Student: The target is an Asp23/Gls24 family envelope stress response protein from Actinomycetota: MSHDGHLIEGAGGSIRISGEALAGLVVTAAELVDGARVRRPRRGLDVTVKDASVHVTVEVAARYGAVLPELGDAIQRSVTEALRAATGLEVDGVDVAIEELDR

The starting nanobody, numbered sequentially along its chain, is: EVQLVESGGGVVQPGGSLRLSCAASGFTFSSKVMYWYRQAAGIERELIASISSSGKTRYVDSVKGRFTISRDNSENTMYLQMNSLRAEDTGLYYCASRLVDTSGLFPDLLLYWGQGTLVTVSS

A model of the two together, with the target as the first chain:
């Protein structure tokens, strides 16, 4: 095990990110966008990891009156940034399905 | 048990070459993307190269054209040929593999790495 600032050969290691943590990350990042609420994260959220890439499909409800293309873009950016920061993976895409308008 | 063992590091003059090896066991090597990372003192590990199960390679700009990643699936071994080495290439070099556990509703992500092998480029 190495200490910061010293280059010492270690014994190896591992990191596990649970699927629940990953799903929670996506929901949190999407809902940071004003006017977005994730719908049915058990049914409408899909997270697929292939090789070095992650792809996400998320169903959201948008606040009534939101400009939907701008809302969708903001959700895509927020989720993309969160996934890159947390996993170090390339993000193949974030598909945002706006399936409901909230009052 | 997943094991990744790096070897081939050493001290070399600028402009020199080294070939790193990564012996892998405990998982199906031929079906996984393999990675080389490096870590300089005081800096976070950085991904420098990857090679897919089919042999497709990727490199960061700072090593492109100088480093070549390759794999031998029959020997469960990955390689990094490093040419035209520079002082800024000094660091610990780790091989790594990302595994995915799909048994749950959402995939668990696992990253494994070895002990690292030290490369020192000094004049």
């Amino acid at each position: 095990m190495s200490h910061d600032g010293h280059l010492i050969e270690g014994a190896g290691g591992s990191i596990r990110i649970s699927g629940e943590a990953l799903a929670g990350l996506v929901v949190t990042a999407a809902e940071l966008v004003d006017g977005a609420r994730v719908r049915r994260p058990r049914r409408g959220l899909d997270v697929t990891v292939k090789d070095a890439s992650v792809h996400v499909t998320v169903e959201v409800a948008a606040r009534y009156g939101a400009v939907l293309p701008e809302l969708g873009d903001a959700i895509q950016r927020s989720v993309t940034e969160a996934l890159r920061a947390a996993t170090g993976l390339e993000v193949d895409g974030v598909d945002v399905a706006i399936e409901e308008l909230d009052r | 048990e997943v094991q990744l063992v790096e070897s081939g590091g050493g001290v070399v003059q600028p402009g020199g070459s080294l070939r790193l090896s990564c012996a892998a066991s405990g998982f199906t090597f031929s079906s996984k993307v393999m990675y080389w990372y490096r870590q300089a003192a005081g800096i976070e590990r950085e991904l420098i190269a990857s090679i897919s199960s089919s042999g497709k390679t990727r490199y960061v700009d700072s090593v492109k054209g100088r480093f070549t990643i390759s794999r031998d699936n029959s020997e469960n071994t990955m390689y990094l040929q490093m040419n035209s080495l520079r002082a800024e290439d000094t660091g610990l070099y780790y091989c790594a593999s990302r595994l995915v556990d799909t048994s749950g509703l959402f995939p668990d992500l696992l990253l494994y790495w070895g002990q690292g092998t030290l490369v020192t480029v000094s004049s």

Tutor: All structures and binding effects here come from computation, not measurement.

Student: The first step swaps binder leucine 105 to arginine and aspartate 108 to proline. Leu105 rests against target Arg42. Asp108 forms a salt bridge with target Arg16, touches Ser18 and hydrogen-bonds to the Gly19 backbone, though it sits near the like-charged Glu20. Good idea or bad idea?

Tutor: Bad idea; predicted binding drops sharply. No reliable pose emerges, but proline cannot keep that salt bridge, and the new arginine may repel target Arg42.

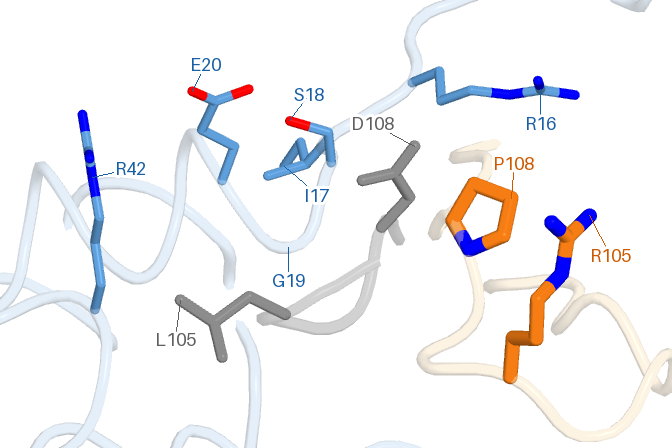
Leucine 105 to arginine and aspartate 108 to proline, with old side chains gray, new ones orange, and target residues, including Arg16 and Arg42, blue. These views use one predicted model apiece and draw its polar contacts as dashes; only those that persist from model to model count as bonds in the text.

Student: Does predicted binding rise with aspartate 108 to glutamate and leucine 109 to phenylalanine? Both sit in the binder's CDR3 loop, where Leu109 pairs backbones with target Ile17 and nestles against Leu22, Val49 and Thr87.

Tutor: No, it is predicted to fall steeply, with no dependable pose. Charge and hydrophobicity are preserved, so the extra size may be the trouble.

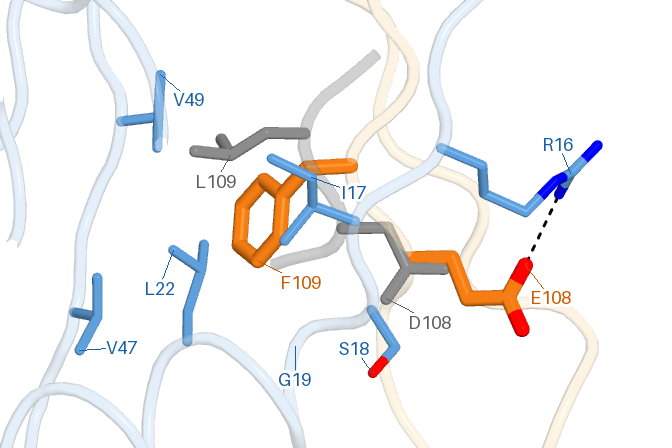
Aspartate 108 to glutamate and leucine 109 to phenylalanine, near target Arg16 and Leu22.

Student: Verdict on leucine 105 to arginine with proline 107 to glycine? The old residues touch target Arg42 and Val47, respectively.

Tutor: Detrimental in the prediction, so the starting design remains the current lead. The pose is uncertain; glycine may loosen the loop, and charge repulsion is again possible.

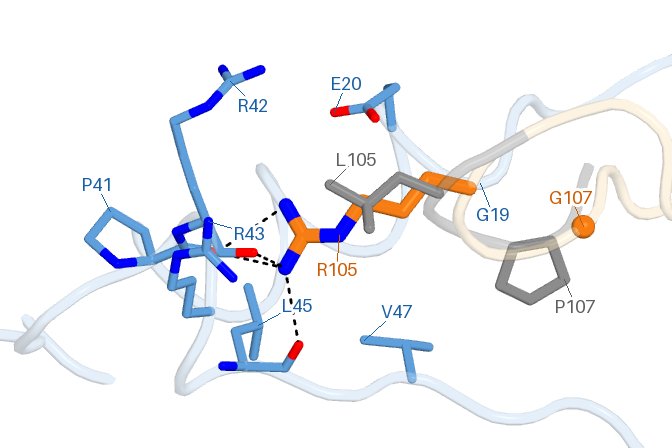
Leucine 105 to arginine and proline 107 to glycine, near target Arg42 and Val47.

Student: Would computed binding be better or worse after leucine 105 to proline and phenylalanine 106 to tyrosine? Phe106 lies against target Gly19, Ala23, Leu45 and Val47.

Tutor: Better, as modelled, and both swaps enter the current lead. Pro105 just grazes target Glu20, while Tyr106 keeps the ring's contacts and adds a hydrogen bond to the target's Pro41 backbone. That bond or a stiffer loop could explain the gain.

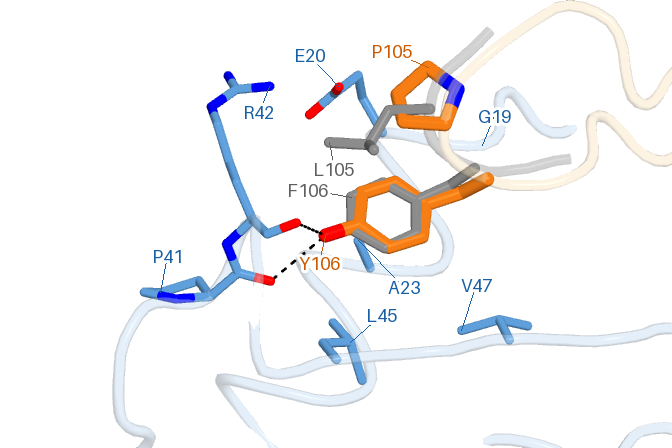
Leucine 105 to proline and phenylalanine 106 to tyrosine, near target Glu20, Pro41 and Leu45.

Student: Is tyrosine 106 to isoleucine with leucine 109 to phenylalanine a good idea or a bad one? Between them, the old residues cover the target's hydrophobic Leu22, Leu45, Val47 and Val49.

Tutor: A bad one; expected affinity plunges. Without a trustworthy pose, I can only infer that this patch suits a ring at binder position 106 and something smaller at 109.

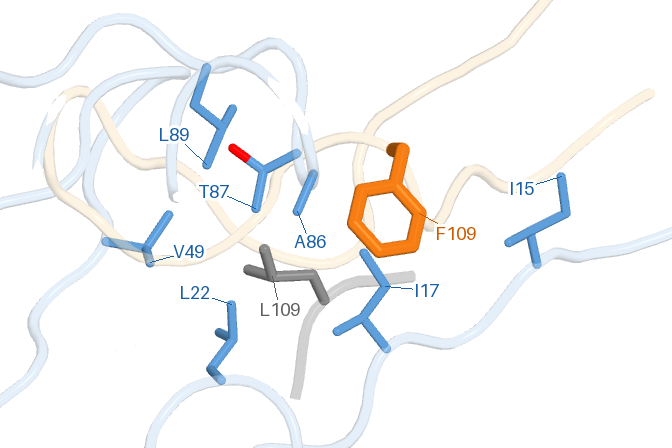
Leucine 109 to phenylalanine, overlaid on the earlier pose, near target Leu22, Val49 and Thr87.

Student: At those same positions, does modelled binding rise after tyrosine 106 to serine and leucine 109 to tryptophan?

Tutor: No, computed binding falls a long way, and the binder cannot be placed with confidence. Serine offers little hydrophobic surface, while tryptophan may crowd the paired backbones.

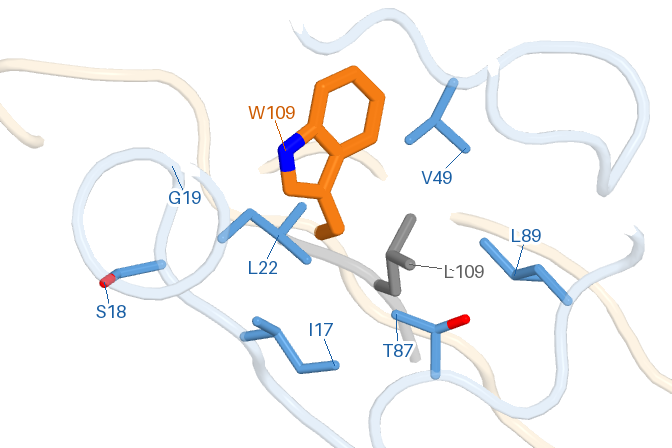
Leucine 109 to tryptophan, near target Ile17, Leu22 and Val49.

Student: What is the verdict on tyrosine 106 to phenylalanine and proline 107 to tyrosine? Tyr106 bonds to target Pro41, and Pro107 now contacts target Val47 and Val49.

Tutor: Strongly detrimental, by prediction, with no clear pose. The starting design accommodates Phe106, so suspicion falls on replacing the compact, rigid proline, though that swap is not isolated.

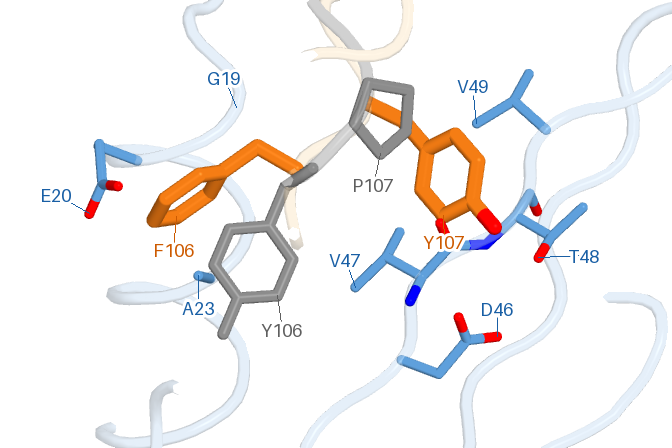
Tyrosine 106 to phenylalanine and proline 107 to tyrosine, overlaid on the earlier pose, near target Ala23, Val47 and Val49.

Student: Better or worse after tyrosine 35 to methionine in CDR1 and arginine 98 to leucine in CDR3? Tyr35 brushes target Ala52, and Arg98 leans on target Leu89.

Tutor: Predicted binding is better, and both swaps are kept. Met35 settles against target Ala52, and Leu98 still meets target Leu89. Binder Tyr37 gains a hydrogen bond to the target's Gly88 backbone, while binder Leu109 loses target Thr87. Nonpolar side chains plausibly suit these nonpolar neighbors.

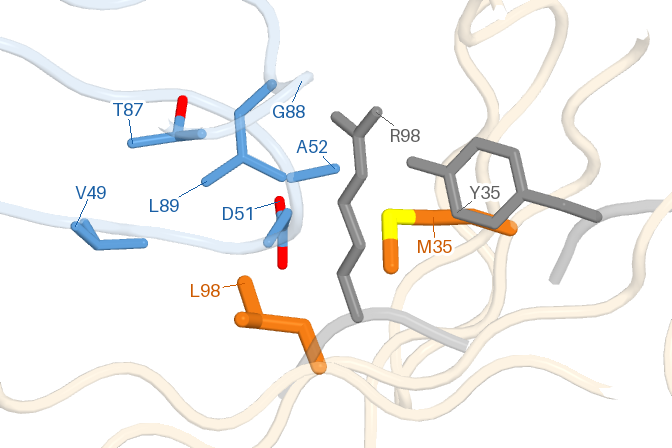
Tyrosine 35 to methionine and arginine 98 to leucine, near target Ala52 and Leu89.

Student: Tyrosine 106 to serine and leucine 111 to alanine: good idea or bad? Tyr106 covers the hydrophobic patch, and Leu111 pairs backbones with target Ile15.

Tutor: Bad; modelled binding is far weaker, and the pose is unresolved. Alanine can still make backbone bonds, so the missing ring may matter more, but either swap could contribute.

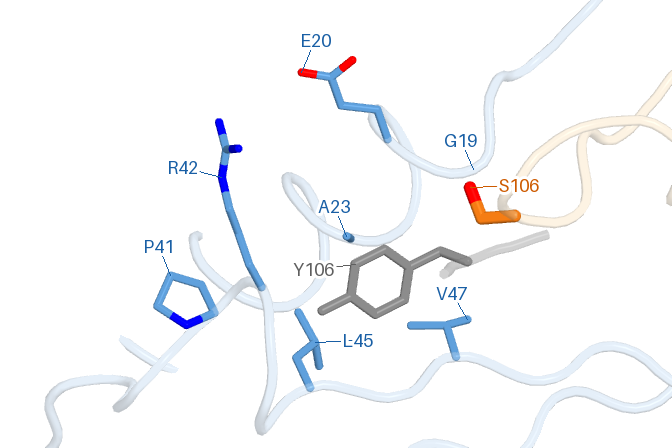
Tyrosine 106 to serine, near target Ala23, Leu45 and Val47.

Student: Tell me whether expected binding rises after lysine 32 to tyrosine in CDR1 and threonine 102 to aspartate in CDR3. Neither old residue steadily contacts the target.

Tutor: Yes, predicted binding rises, making this the current lead. Tyr32 only skims target Asp51, and Asp102 has no steady partner. However, binder Val33 and Ser53 gain hydrogen bonds to target Asp51, while binder Met35 and Tyr37 lose their contacts. The benefit may be indirect; the contacts do not show which swap causes it.

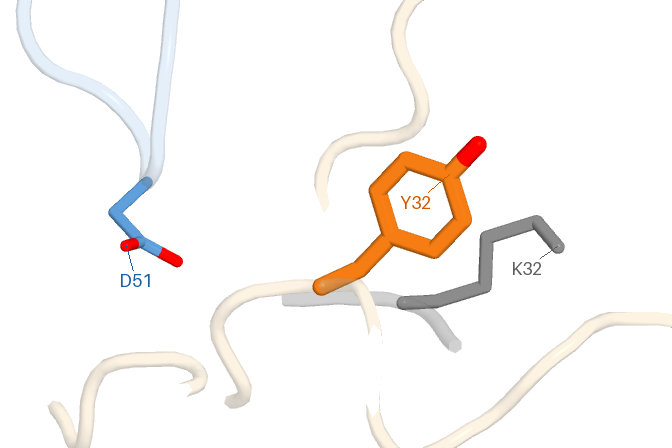
Lysine 32 to tyrosine, near target Asp51.

Student: Verdict on serine 53 to aspartate in CDR2, with tyrosine 106 to serine? Ser53 bonds to target Asp51. Tyr106 now touches target Glu20 as well as its usual patch, without the Pro41 bond.

Tutor: Heavily detrimental to computed binding. Asp53 loses hold of target Asp51, probably through charge repulsion, and binder Val33 loses its bond there too. Ser106 reaches only target Gly19 and Val47, so two regions appear to suffer at once.

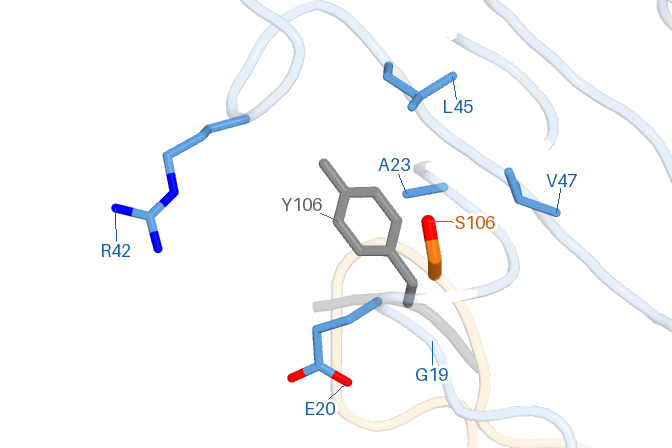
Tyrosine 106 to serine, near target Gly19, Leu45 and Val47.

Student: Is the nanobody predicted to bind better or worse with proline 107 to asparagine and aspartate 108 to tryptophan? Pro107 sits on target Val47 and Val49, and Asp108 pairs with target Arg16.

Tutor: Much worse, the prediction says. There is no convincing pose to inspect, but giving up both loop rigidity and a salt bridge is a plausible cause.

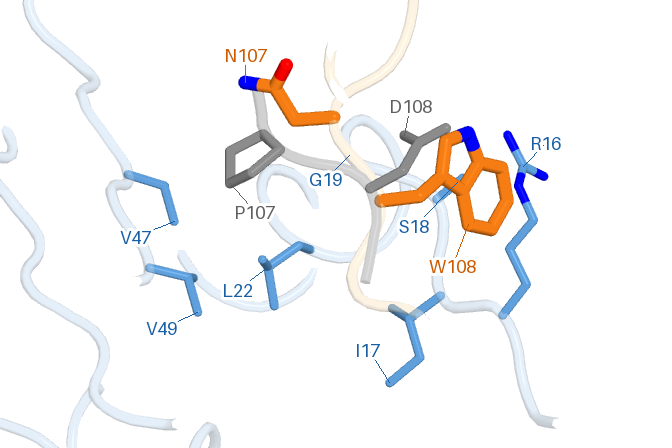
Proline 107 to asparagine and aspartate 108 to tryptophan, overlaid on the earlier pose, near target Arg16 and Val47.

Student: Good idea or bad to swap tyrosine 32 to arginine and tyrosine 106 to valine? Tyr32 grazes target Asp51, and Tyr106 spans the patch around target Leu45.

Tutor: Bad; expected binding drops. Arg32 finds no stable contact, and the hydrogen bonds to target Asp51 disappear. Val106 touches target Gly19, Leu22 and Val47 but misses Ala23 and Leu45, suggesting that reach matters alongside hydrophobicity.

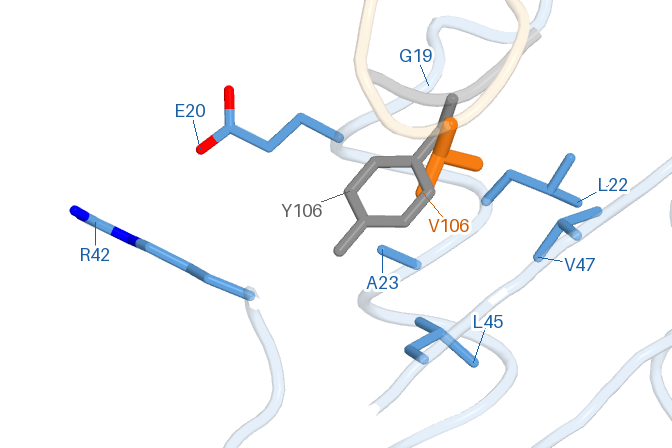
Tyrosine 106 to valine, near target Leu22, Ala23, Leu45 and Val47.

Student: Does computed binding rise with tyrosine 32 to glutamate and aspartate 108 to methionine? Tyr32 borders target Asp51, while Asp108 holds target Arg16, Ser18 and Gly19.

Tutor: No, modelled binding falls. Met108 still touches target Arg16 and Ser18 but makes neither the salt bridge nor the hydrogen bond. Glu32 has no lasting contact, and the bonds to target Asp51 vanish. Either loss could be responsible.

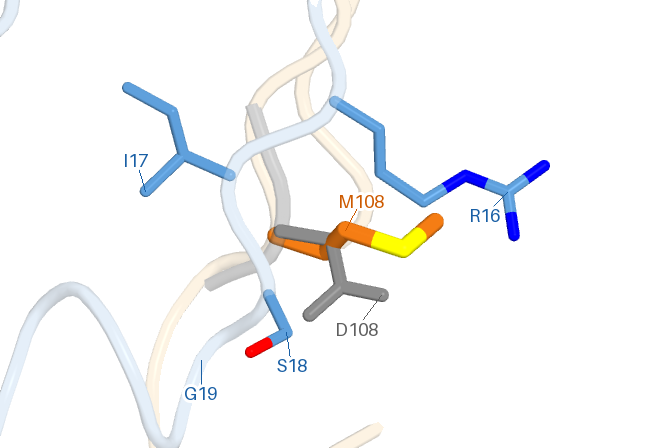
Aspartate 108 to methionine, near target Arg16, Ser18 and Gly19.

Student: Your verdict on serine 31 to glutamine and aspartate 108 to leucine? Ser31, in CDR1, lightly touches target Lys50, and Asp108 bridges to target Arg16.

Tutor: Detrimental, as computed. Gln31 stays marginal, and Leu108 merely rests on target Arg16. Binder Tyr106 regains its bond to target Pro41 and the bonds to target Asp51 survive, which points toward the aspartate's lost polar contacts.

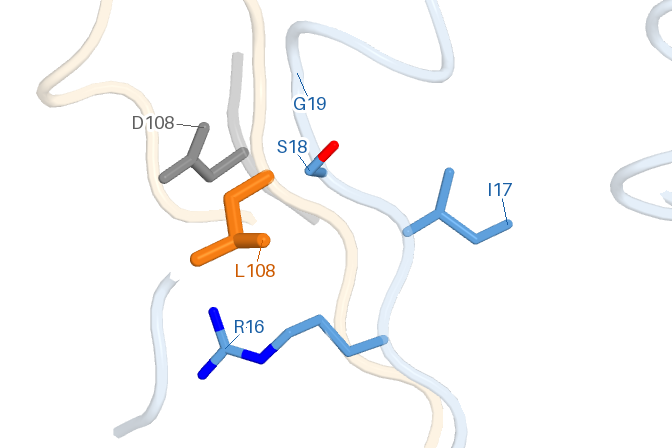
Aspartate 108 to leucine, near target Arg16, Ser18 and Gly19.

Student: Better or worse after proline 107 to asparagine and leucine 109 to glycine? Together, the old side chains cover target Leu22, Val47 and Val49.

Tutor: Far worse in the prediction, with no settled pose. Both swaps remove hydrophobic surface and probably slacken the loop where it pairs with target Ile17.

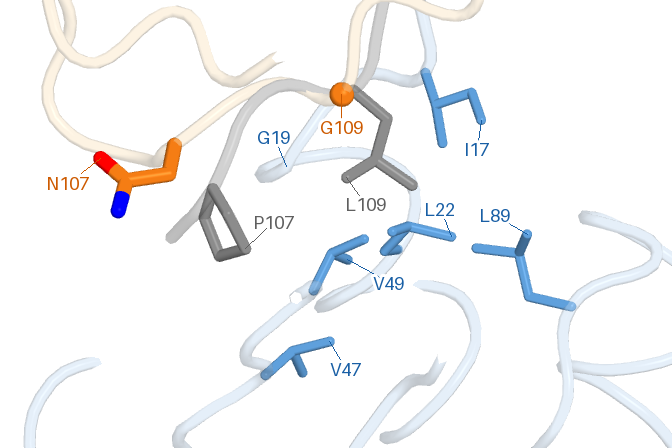
Proline 107 to asparagine and leucine 109 to glycine, near target Leu22, Val47 and Val49.

Student: Which design is best overall?

Tutor: The current lead, predicted to bind far better than the start, with a confidently modelled interface. It carries Tyr32, Met35, Leu98, Asp102, Pro105 and Tyr106: EVQLVESGGGVVQPGGSLRLSCAASGFTFSSYVMMWYRQAAGIERELIASISSSGKTRYVDSVKGRFTISRDNSENTMYLQMNSLRAEDTGLYYCASLLVDDSGPYPDLLLYWGQGTLVTVSS

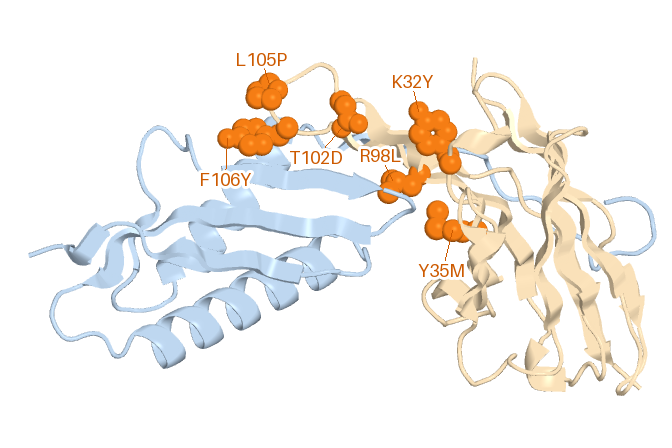
The final complex, with the target pale blue, the binder pale orange and side chains that differ from the start as orange spheres.

Student: So what does this target want from a binder?

Tutor: The predictions favor backbone pairing from binder Leu109, Leu111, Trp113 and Gln115 to target Ile17, Ile15, Gly13 and Gly10. For the target's hydrophobic patch, they favor an aromatic ring at binder position 106, proline at 107 and leucine at 109. Aspartate at 108 complements target Arg16, a nonpolar residue seems to suit 98, and serine at 53 offers hydrogen bonds to target Asp51.

They disfavor shrinking binder residue 106, replacing Pro107 or Asp108, putting an aromatic or glycine at 109, and adding negative charge beside target Asp51. Since every step pairs two swaps, each single-position preference remains an inference.